# Antibody Fv variants against a Bacteroidota antibiotic biosynthesis monooxygenase

The binder covered a largely helical surface of an antibiotic biosynthesis monooxygenase from Bacteroidota, running from an acidic patch across aromatic side chains to a lysine-bearing loop and nearby strands. All structures and binding effects described here were computed, not measured.

Target sequence: MIRIVKMTFKTEMIDQFIEVFEGAKPKIEALPGCSKVDLIQEINDPRIIMTQSIWESPEALEEYRHSELFKSTWAKTKILFDDKPQAWSLEKIR

Starting Fv: VH: QVQLVQSGAEVKKPGASVKVSCKAFGYTFTEYGMHWVRQAPGQGLEWVGWISPSKGKTNYAQKFQGRVTMTRDTSISTAYMELSRLRSDDTAVYYCARYDPEDEDHQIWGQGTMVTVSS VL: DIQMTQSPSSVSASVGDRVTIACRASESIEGNLNWYQQRPGKAPQLLIYANYILKSGVPSRFSGSGSGTDFTLTINSLQPEDFATYYCQQDYDYTFTFGGGTKLEIK

The two are predicted to dock like this:
Amino acid sequence: MIRIVKMTFKTEMIDQFIEVFEGAKPKIEALPGCSKVDLIQEINDPRIIMTQSIWESPEALEEYRHSELFKSTWAKTKILFDDKPQAWSLEKIR
Amino acid sequence: QVQLVQSGAEVKKPGASVKVSCKAFGYTFTEYGMHWVRQAPGQGLEWVGWISPSKGKTNYAQKFQGRVTMTRDTSISTAYMELSRLRSDDTAVYYCARYDPEDEDHQIWGQGTMVTVSS
Amino acid sequence: DIQMTQSPSSVSASVGDRVTIACRASESIEGNLNWYQQRPGKAPQLLIYANYILKSGVPSRFSGSGSGTDFTLTINSLQPEDFATYYCQQDYDYTFTFGGGTKLEIK
Repeated sequence: MIRIVKMTFKTEMIDQFIEVFEGAKPKIEALPGCSKVDLIQEINDPRIIMTQSIWESPEALEEYRHSELFKSTWAKTKILFDDKPQAWSLEKIR
Repeated sequence: QVQLVQSGAEVKKPGASVKVSCKAFGYTFTEYGMHWVRQAPGQGLEWVGWISPSKGKTNYAQKFQGRVTMTRDTSISTAYMELSRLRSDDTAVYYCARYDPEDEDHQIWGQGTMVTVSS
Repeated sequence: DIQMTQSPSSVSASVGDRVTIACRASESIEGNLNWYQQRPGKAPQLLIYANYILKSGVPSRFSGSGSGTDFTLTINSLQPEDFATYYCQQDYDYTFTFGGGTKLEIK
């Protein structure tokens, strides 16, 4: 399962978000059911940054969302936003 | 349509228990946490606790610890809140709410269940 | 649990007025504060999340400010539909701990 989380940051907070993500990435990738977490950024608007993560199941993602790792990471990240986040749980169909 | 449908109103005596249900429609039940919030007549909102539907993990407000039990049945996409040793100040409307920490703009609330505790 | 304290408990105001509502957390929640609006007989509705981000469809006359432990909801140029009860709520530790509410009444 592919998980996309779209975030829009205040321009001045982008570097702070990248620092938070870099601290969290190896810990998230070490969780049961997670194989990778990457950042991808909109080519024309650097404020728009998405996480792309790979989970073995929606249940594995839900277990992460109830962890202390998610709670602390999301609390630090959410305060940096300029607009509402959105998320999708996706499967590869081709 | 994404919606949460709660069980009907309940009238109970002090010392009894009540079990409120919340059935989810239109989404994958195990992907999202479920919160319970209550409101006594003419009073403010009070968080009761939450449950992770996937593993049944729970976290209760300290005030309700030892009296509340939250469960779920994933086969019928239904969450439950049971409150025991009822007293008159437990009279309230009880709401379930779907929690999505990554898409909070689209929170979903149940219609509420009135629980009346009277002698 | 983190305690949330709102003031005032009620306020009377007229259409067109500016109103402020204060909310204080018992410990720092780093801007992890939501504001809810509740009309009589209805479930609460999210108004503002992360202190300052308006929910889709919320008018720009609503704004949130503050940080750490002290937060303010401001409503500029009150409209008839704004007379409701307002709650702050922290989600720093994924609990829905609410303030006591502020009832906004027509003068």

Binder residues carry HC (heavy chain) or LC (light chain), and unprefixed residues belong to the target. Numbering is sequential along each chain and follows no antibody scheme.

## The aromatic patch and its flanks

With HC p.Glu102Asp + LC p.Asn32Trp introduced, binding was predicted to weaken sharply relative to the start. In CDR-H3, HC Glu102 had formed a salt bridge with Arg3 and rested against Val5, Phe70 and Trp74. In CDR-L1, LC Asn32 had touched Ala75 and Lys78. The candidate could not be placed reliably on the target, so contacts could not explain the loss.

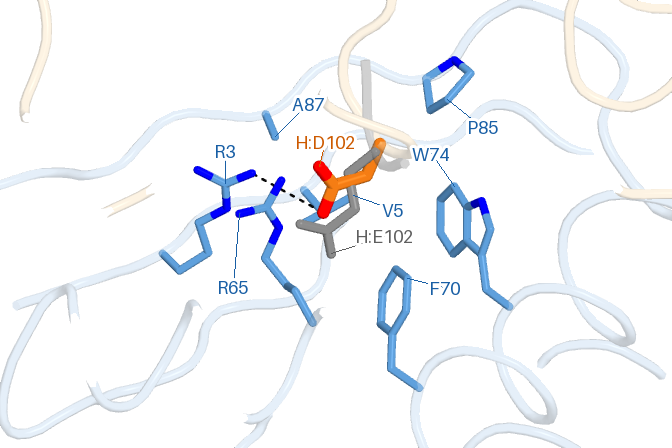
HC p.Glu102Asp near Arg3, Phe70 and Trp74, with the old side chain gray, the new one orange and target residues blue. Dashes in these pictures mark polar contacts in a single prediction; a bond that most other predictions lack is treated as absent in the text.

Under HC p.Thr30Arg + LC p.Ile53Tyr, predicted affinity moved downward. HC Arg30 in CDR-H1 replaced a hydrogen bond to Glu59 with a salt bridge. LC Tyr53 in CDR-L2 hydrogen-bonded to the Phe81 backbone, while neighbouring LC Tyr52 lost its own bond there and its contact with Lys10. The tyrosines may have competed, but neither swap was tested alone.

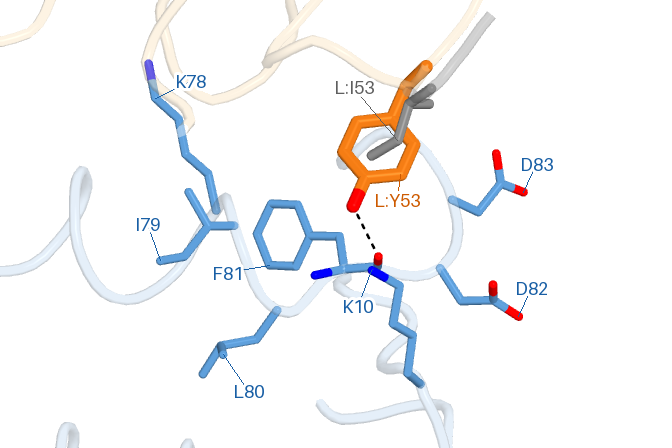
LC p.Ile53Tyr beside Phe81, Asp82 and Asp83.

Candidate HC p.Lys55Ile greatly increased computed affinity and became the running best. In CDR-H2, HC Lys55 had paired with Glu63, whereas isoleucine lay across Glu59, Glu62 and Glu63. HC Lys57 took over the salt bridge and HC Ser52 gained a hydrogen bond to Glu62, although some CDR-H1 contacts disappeared. Glutamates have nonpolar stems beneath their charged tips, and covering these probably mattered more than placing a positive charge here.

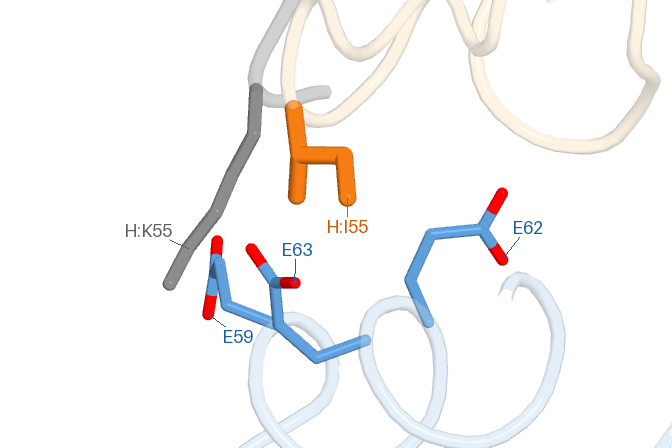
HC p.Lys55Ile against Glu59, Glu62 and Glu63, with the old binder laid onto the new pose.

When HC p.Ile55His + HC p.Glu102Phe + LC p.Tyr49Asp + LC p.Lys55Glu was introduced, modelled binding weakened greatly. The swaps removed the isoleucine and the HC Glu102 carboxylate, which by then paired with both Arg3 and Arg65. Framework LC Tyr49 and CDR-L2 LC Lys55 had only grazed Lys84. No dependable complex emerged, and the cause remained unresolved.

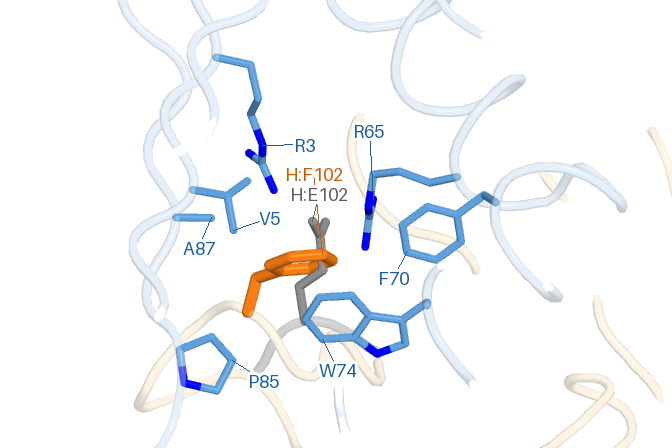
HC p.Glu102Phe near Arg3, Arg65, Phe70 and Trp74.

## The Lys84 loop and the acidic helix

Under LC p.Leu54Asp, predicted affinity fell steeply. LC Leu54 in CDR-L2 had hydrogen-bonded to Lys84 through its backbone. Aspartate made no lasting target contact, although LC Ser56 picked up a bond to Lys84. Replacing a hydrophobic side chain with a charged one may have unsettled the binder's own loop.

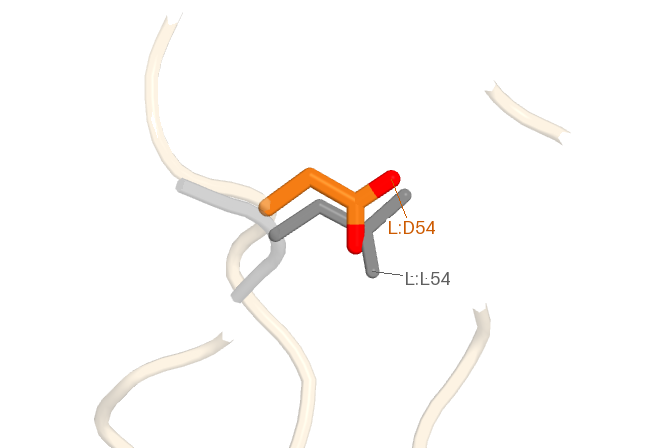
LC p.Leu54Asp, with no target residue close enough to be drawn.

Candidate HC p.Ile55Val greatly decreased computed affinity relative to the running best. Valine still touched Glu59 and Glu62 but no longer reached Glu63. Both side chains are branched and nonpolar, which suggested that isoleucine's extra carbon supplied important reach.

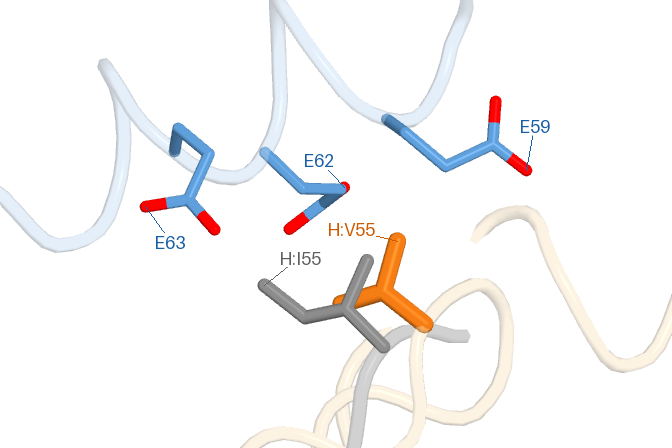
HC p.Ile55Val beside Glu59, Glu62 and Glu63.

With LC p.Ile53Leu introduced, binding was predicted to improve, and the swap was carried forward. In the running best, isoleucine had touched only Phe81, while leucine also reached Asp83. Nearby, Lys84 gained a salt bridge from HC Asp105 and a hydrogen bond from LC Ser56. Moving the side-chain branch outward apparently suited this loop.

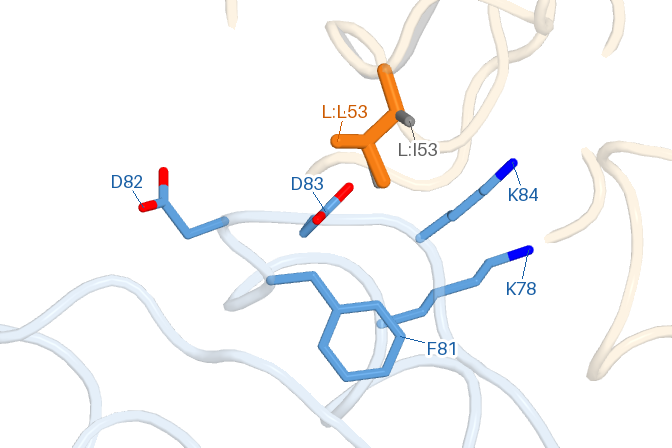
LC p.Ile53Leu near Phe81, Asp83 and Lys84.

Under HC p.Ser54Leu + LC p.Tyr52Asn, modelled affinity moved upward, and both swaps were kept. HC Ser54 in CDR-H2 had only brushed Glu62, but leucine covered Pro58, Glu59 and Glu62. In CDR-L2, LC Asn52 gave up the tyrosine's hydrogen bonds to the Ile79 and Phe81 backbones and scarcely reached Lys10 or Phe81. The added helix coverage plausibly outweighed that loss, though the swaps were not separated.

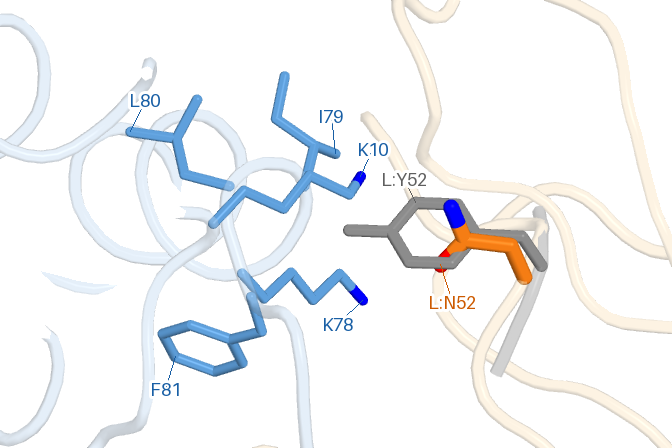
LC p.Tyr52Asn near Lys10, Ile79 and Phe81.

## Polar contacts along the helices

Candidate HC p.Gly33Asp roughly matched the running best in predicted affinity and was set aside. The CDR-H1 glycine had made no persistent contact. Aspartate hydrogen-bonded to His66 but sat near the similarly charged Glu62, and HC Lys57 lost its salt bridge to Glu63. Gains and costs may have cancelled.

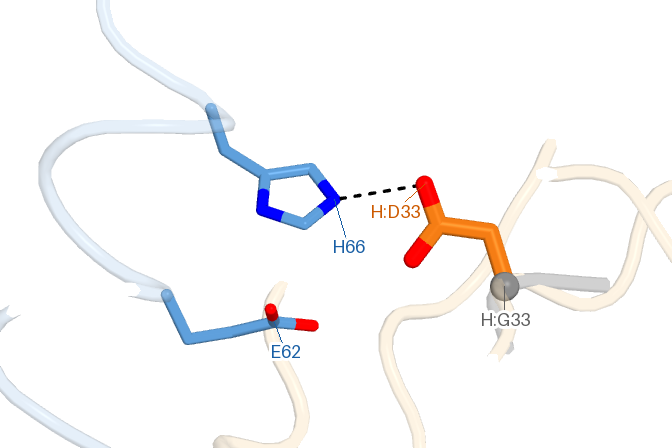
HC p.Gly33Asp near Glu62 and His66.

When HC p.Lys57Gln + HC p.Glu102Gln was introduced, computed binding stayed about the same, and neither swap was kept. HC Gln57 in CDR-H2 lost the Glu63 salt bridge but stayed against His66. HC Gln102 traded salt bridges with Arg3 and Arg65 for a hydrogen bond to Arg3, still touching Phe70 and Trp74. Charge seemed dispensable at these positions as long as the packing survived.

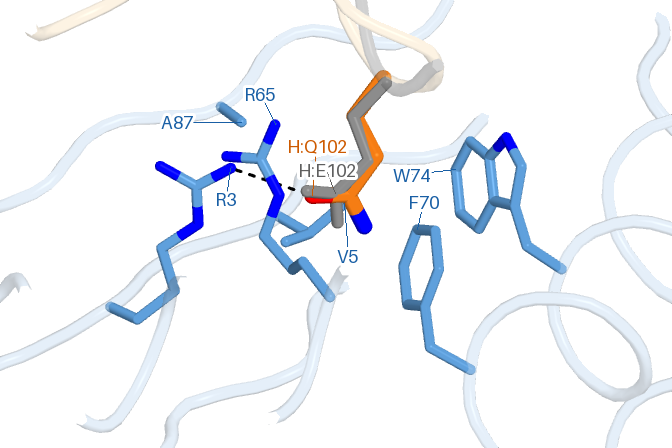
HC p.Glu102Gln among Arg3, Arg65, Phe70 and Trp74.

Under the reversion HC p.Ile55Lys, predicted affinity dropped sharply. Lysine recovered its Glu63 salt bridge but left Glu59 and Glu62. HC Ser52 also lost Glu62, and HC Leu54 lost Pro58, suggesting that isoleucine helped seat the surrounding loop.

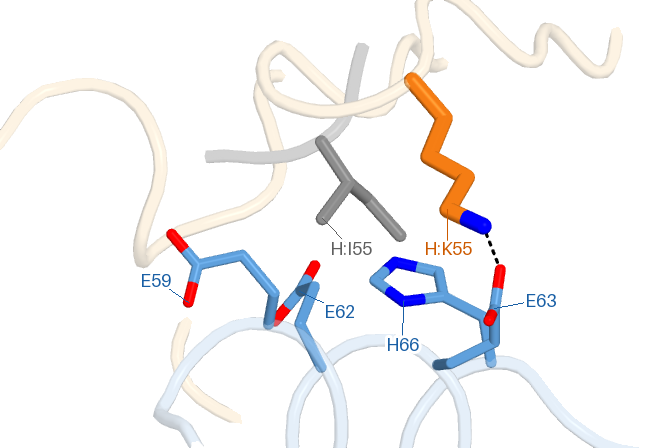
HC p.Ile55Lys beside Glu59, Glu62, Glu63 and His66.

Candidate LC p.Asn32Met greatly decreased modelled affinity relative to the running best. Methionine still lay against Ala75 and Lys78, but could not donate asparagine's hydrogen bond to the Ala75 backbone. Losing that bond, perhaps with some crowding by the longer side chain, was the likely cost.

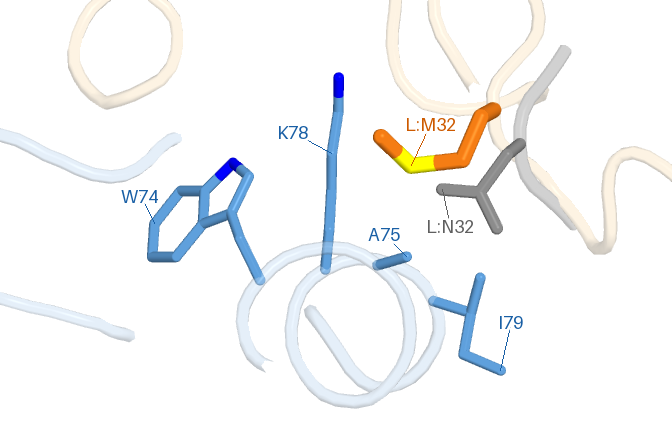
LC p.Asn32Met near Ala75 and Lys78.

## The rim and the central helical face

With LC p.Asn52Lys introduced, binding was predicted to stay about the same, and the running best stood. Asparagine had only skimmed Lys10 and Phe81, and lysine brought a like charge near Lys10. Flexible side chains at the rim could probably accommodate that repulsion.

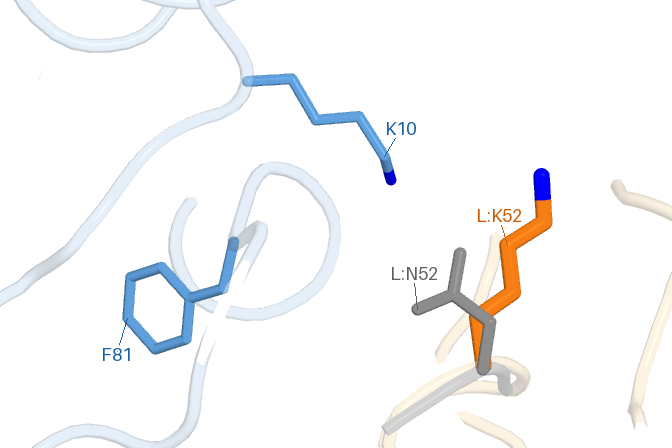
LC p.Asn52Lys near Lys10 and Phe81.

Under HC p.Ser52Thr + HC p.Leu54Trp + HC p.Glu102Val + LC p.Asp91Gln, computed affinity moved far downward. Both CDR-H2 replacements preserved their predecessors' contacts. HC Val102 touched Trp74 and Pro85 but lost Phe70 and the arginine salt bridges. LC Gln91 in CDR-L3 gave up a salt bridge to Lys78, and HC Lys57 lost its bridge to Glu63. These losses offered a plausible explanation without singling out one swap.

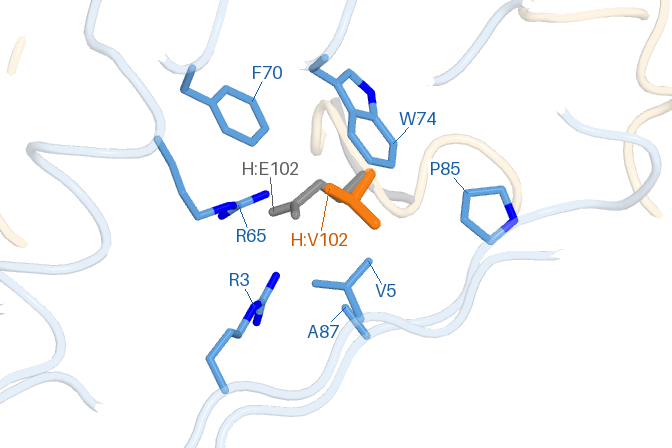
HC p.Glu102Val near Arg3, Arg65, Phe70, Trp74 and Pro85.

Candidate HC p.Ser52Tyr + HC p.Lys57Thr + HC p.Pro101Trp + LC p.Glu30Lys showed a large decrease in predicted affinity. HC Tyr52 lost the hydrogen bond to Glu62, and HC Thr57 the salt bridge to Glu63. HC Trp101 in CDR-H3 added contact with His66, while LC Lys30 in CDR-L1 stayed against Ile79. Elsewhere, LC Asn32 lost Ala75 and HC Asp105 lost its Lys84 salt bridge, so the bulky rings may have shifted the fit.

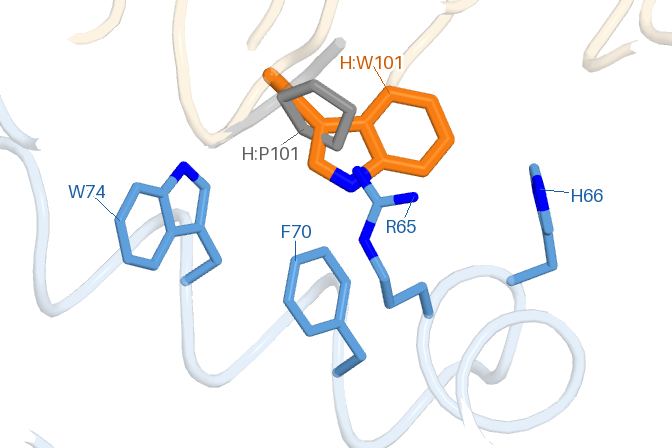
HC p.Pro101Trp among Arg65, His66, Phe70 and Trp74.

## The loop and adjoining strand

When LC p.Ser56Glu was introduced, modelled binding remained about level, and serine was retained. This CDR-L2 swap turned a hydrogen bond with Lys84 into a salt bridge. The cost of stripping water from the charges may have offset their attraction.

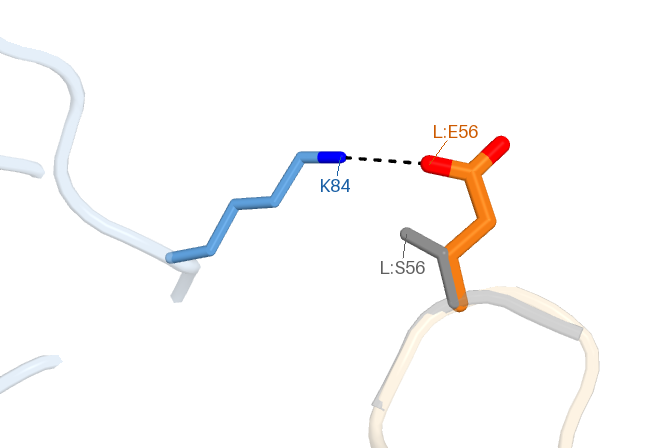
LC p.Ser56Glu beside Lys84.

Under HC p.Gly33Asp + HC p.Asp103Leu + LC p.Asn52Tyr + LC p.Thr95Pro, predicted affinity moved upward, and all were kept. HC Leu103 in CDR-H3 lay along Pro85, Gln86 and Ala87, where aspartate had made no stable contact. LC Tyr52 rested on Lys10, Ile79 and Phe81 and restored its hydrogen bonds to the target backbone. HC Asp33, roughly neutral alone, again engaged His66, and CDR-L3 position LC 95 had no regular target contact before or after. The leucine and tyrosine were plausible contributors, but neither was isolated.

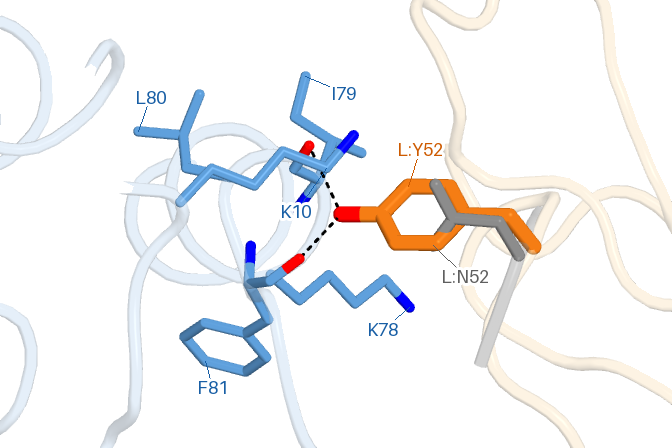
LC p.Asn52Tyr near Lys10, Ile79 and Phe81.

## The whole interface

That candidate was the overall best, with a confidently modelled interface and far stronger predicted binding than the start. Its net swaps were HC p.Gly33Asp + HC p.Ser54Leu + HC p.Lys55Ile + HC p.Asp103Leu + LC p.Ile53Leu + LC p.Thr95Pro.

Final Fv: VH: QVQLVQSGAEVKKPGASVKVSCKAFGYTFTEYDMHWVRQAPGQGLEWVGWISPLIGKTNYAQKFQGRVTMTRDTSISTAYMELSRLRSDDTAVYYCARYDPELEDHQIWGQGTMVTVSS VL: DIQMTQSPSSVSASVGDRVTIACRASESIEGNLNWYQQRPGKAPQLLIYANYLLKSGVPSRFSGSGSGTDFTLTINSLQPEDFATYYCQQDYDYPFTFGGGTKLEIK

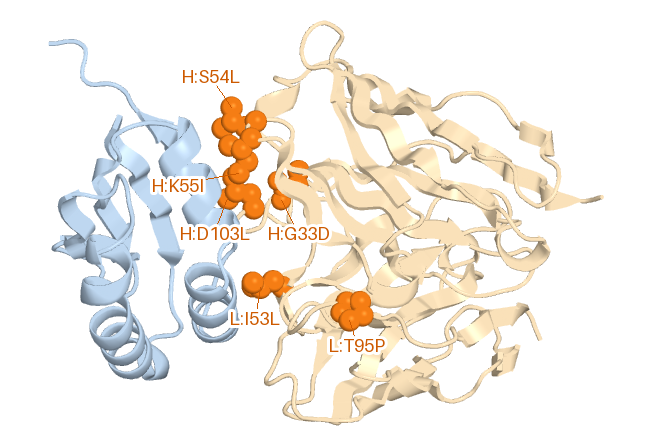
The final complex, with the target pale blue, the binder pale orange and side chains that differ from the start as orange spheres.

The predictions favored well-fitted nonpolar side chains, even against acidic surface. The clearest cases were HC Ile55 across Glu59, Glu62 and Glu63, and LC Leu53 against Phe81 and Asp83. HC Leu54, HC Leu103 and LC Tyr52 extended the coverage, with support only from combined swaps. Single swaps also favored keeping LC Asn32 as a hydrogen-bond donor to Ala75 and LC Leu54 within CDR-L2. Less directly, the results favored a small hydroxyl side chain at HC 52, aspartate at LC 91 facing Lys78, and glutamate or glutamine at HC 102, reaching Arg3 past Phe70 and Trp74.

The predictions argued against valine or lysine at HC 55, methionine at LC 32 and aspartate at LC 54. They gave little reason to add salt bridges for their own sake, especially at the expense of packing.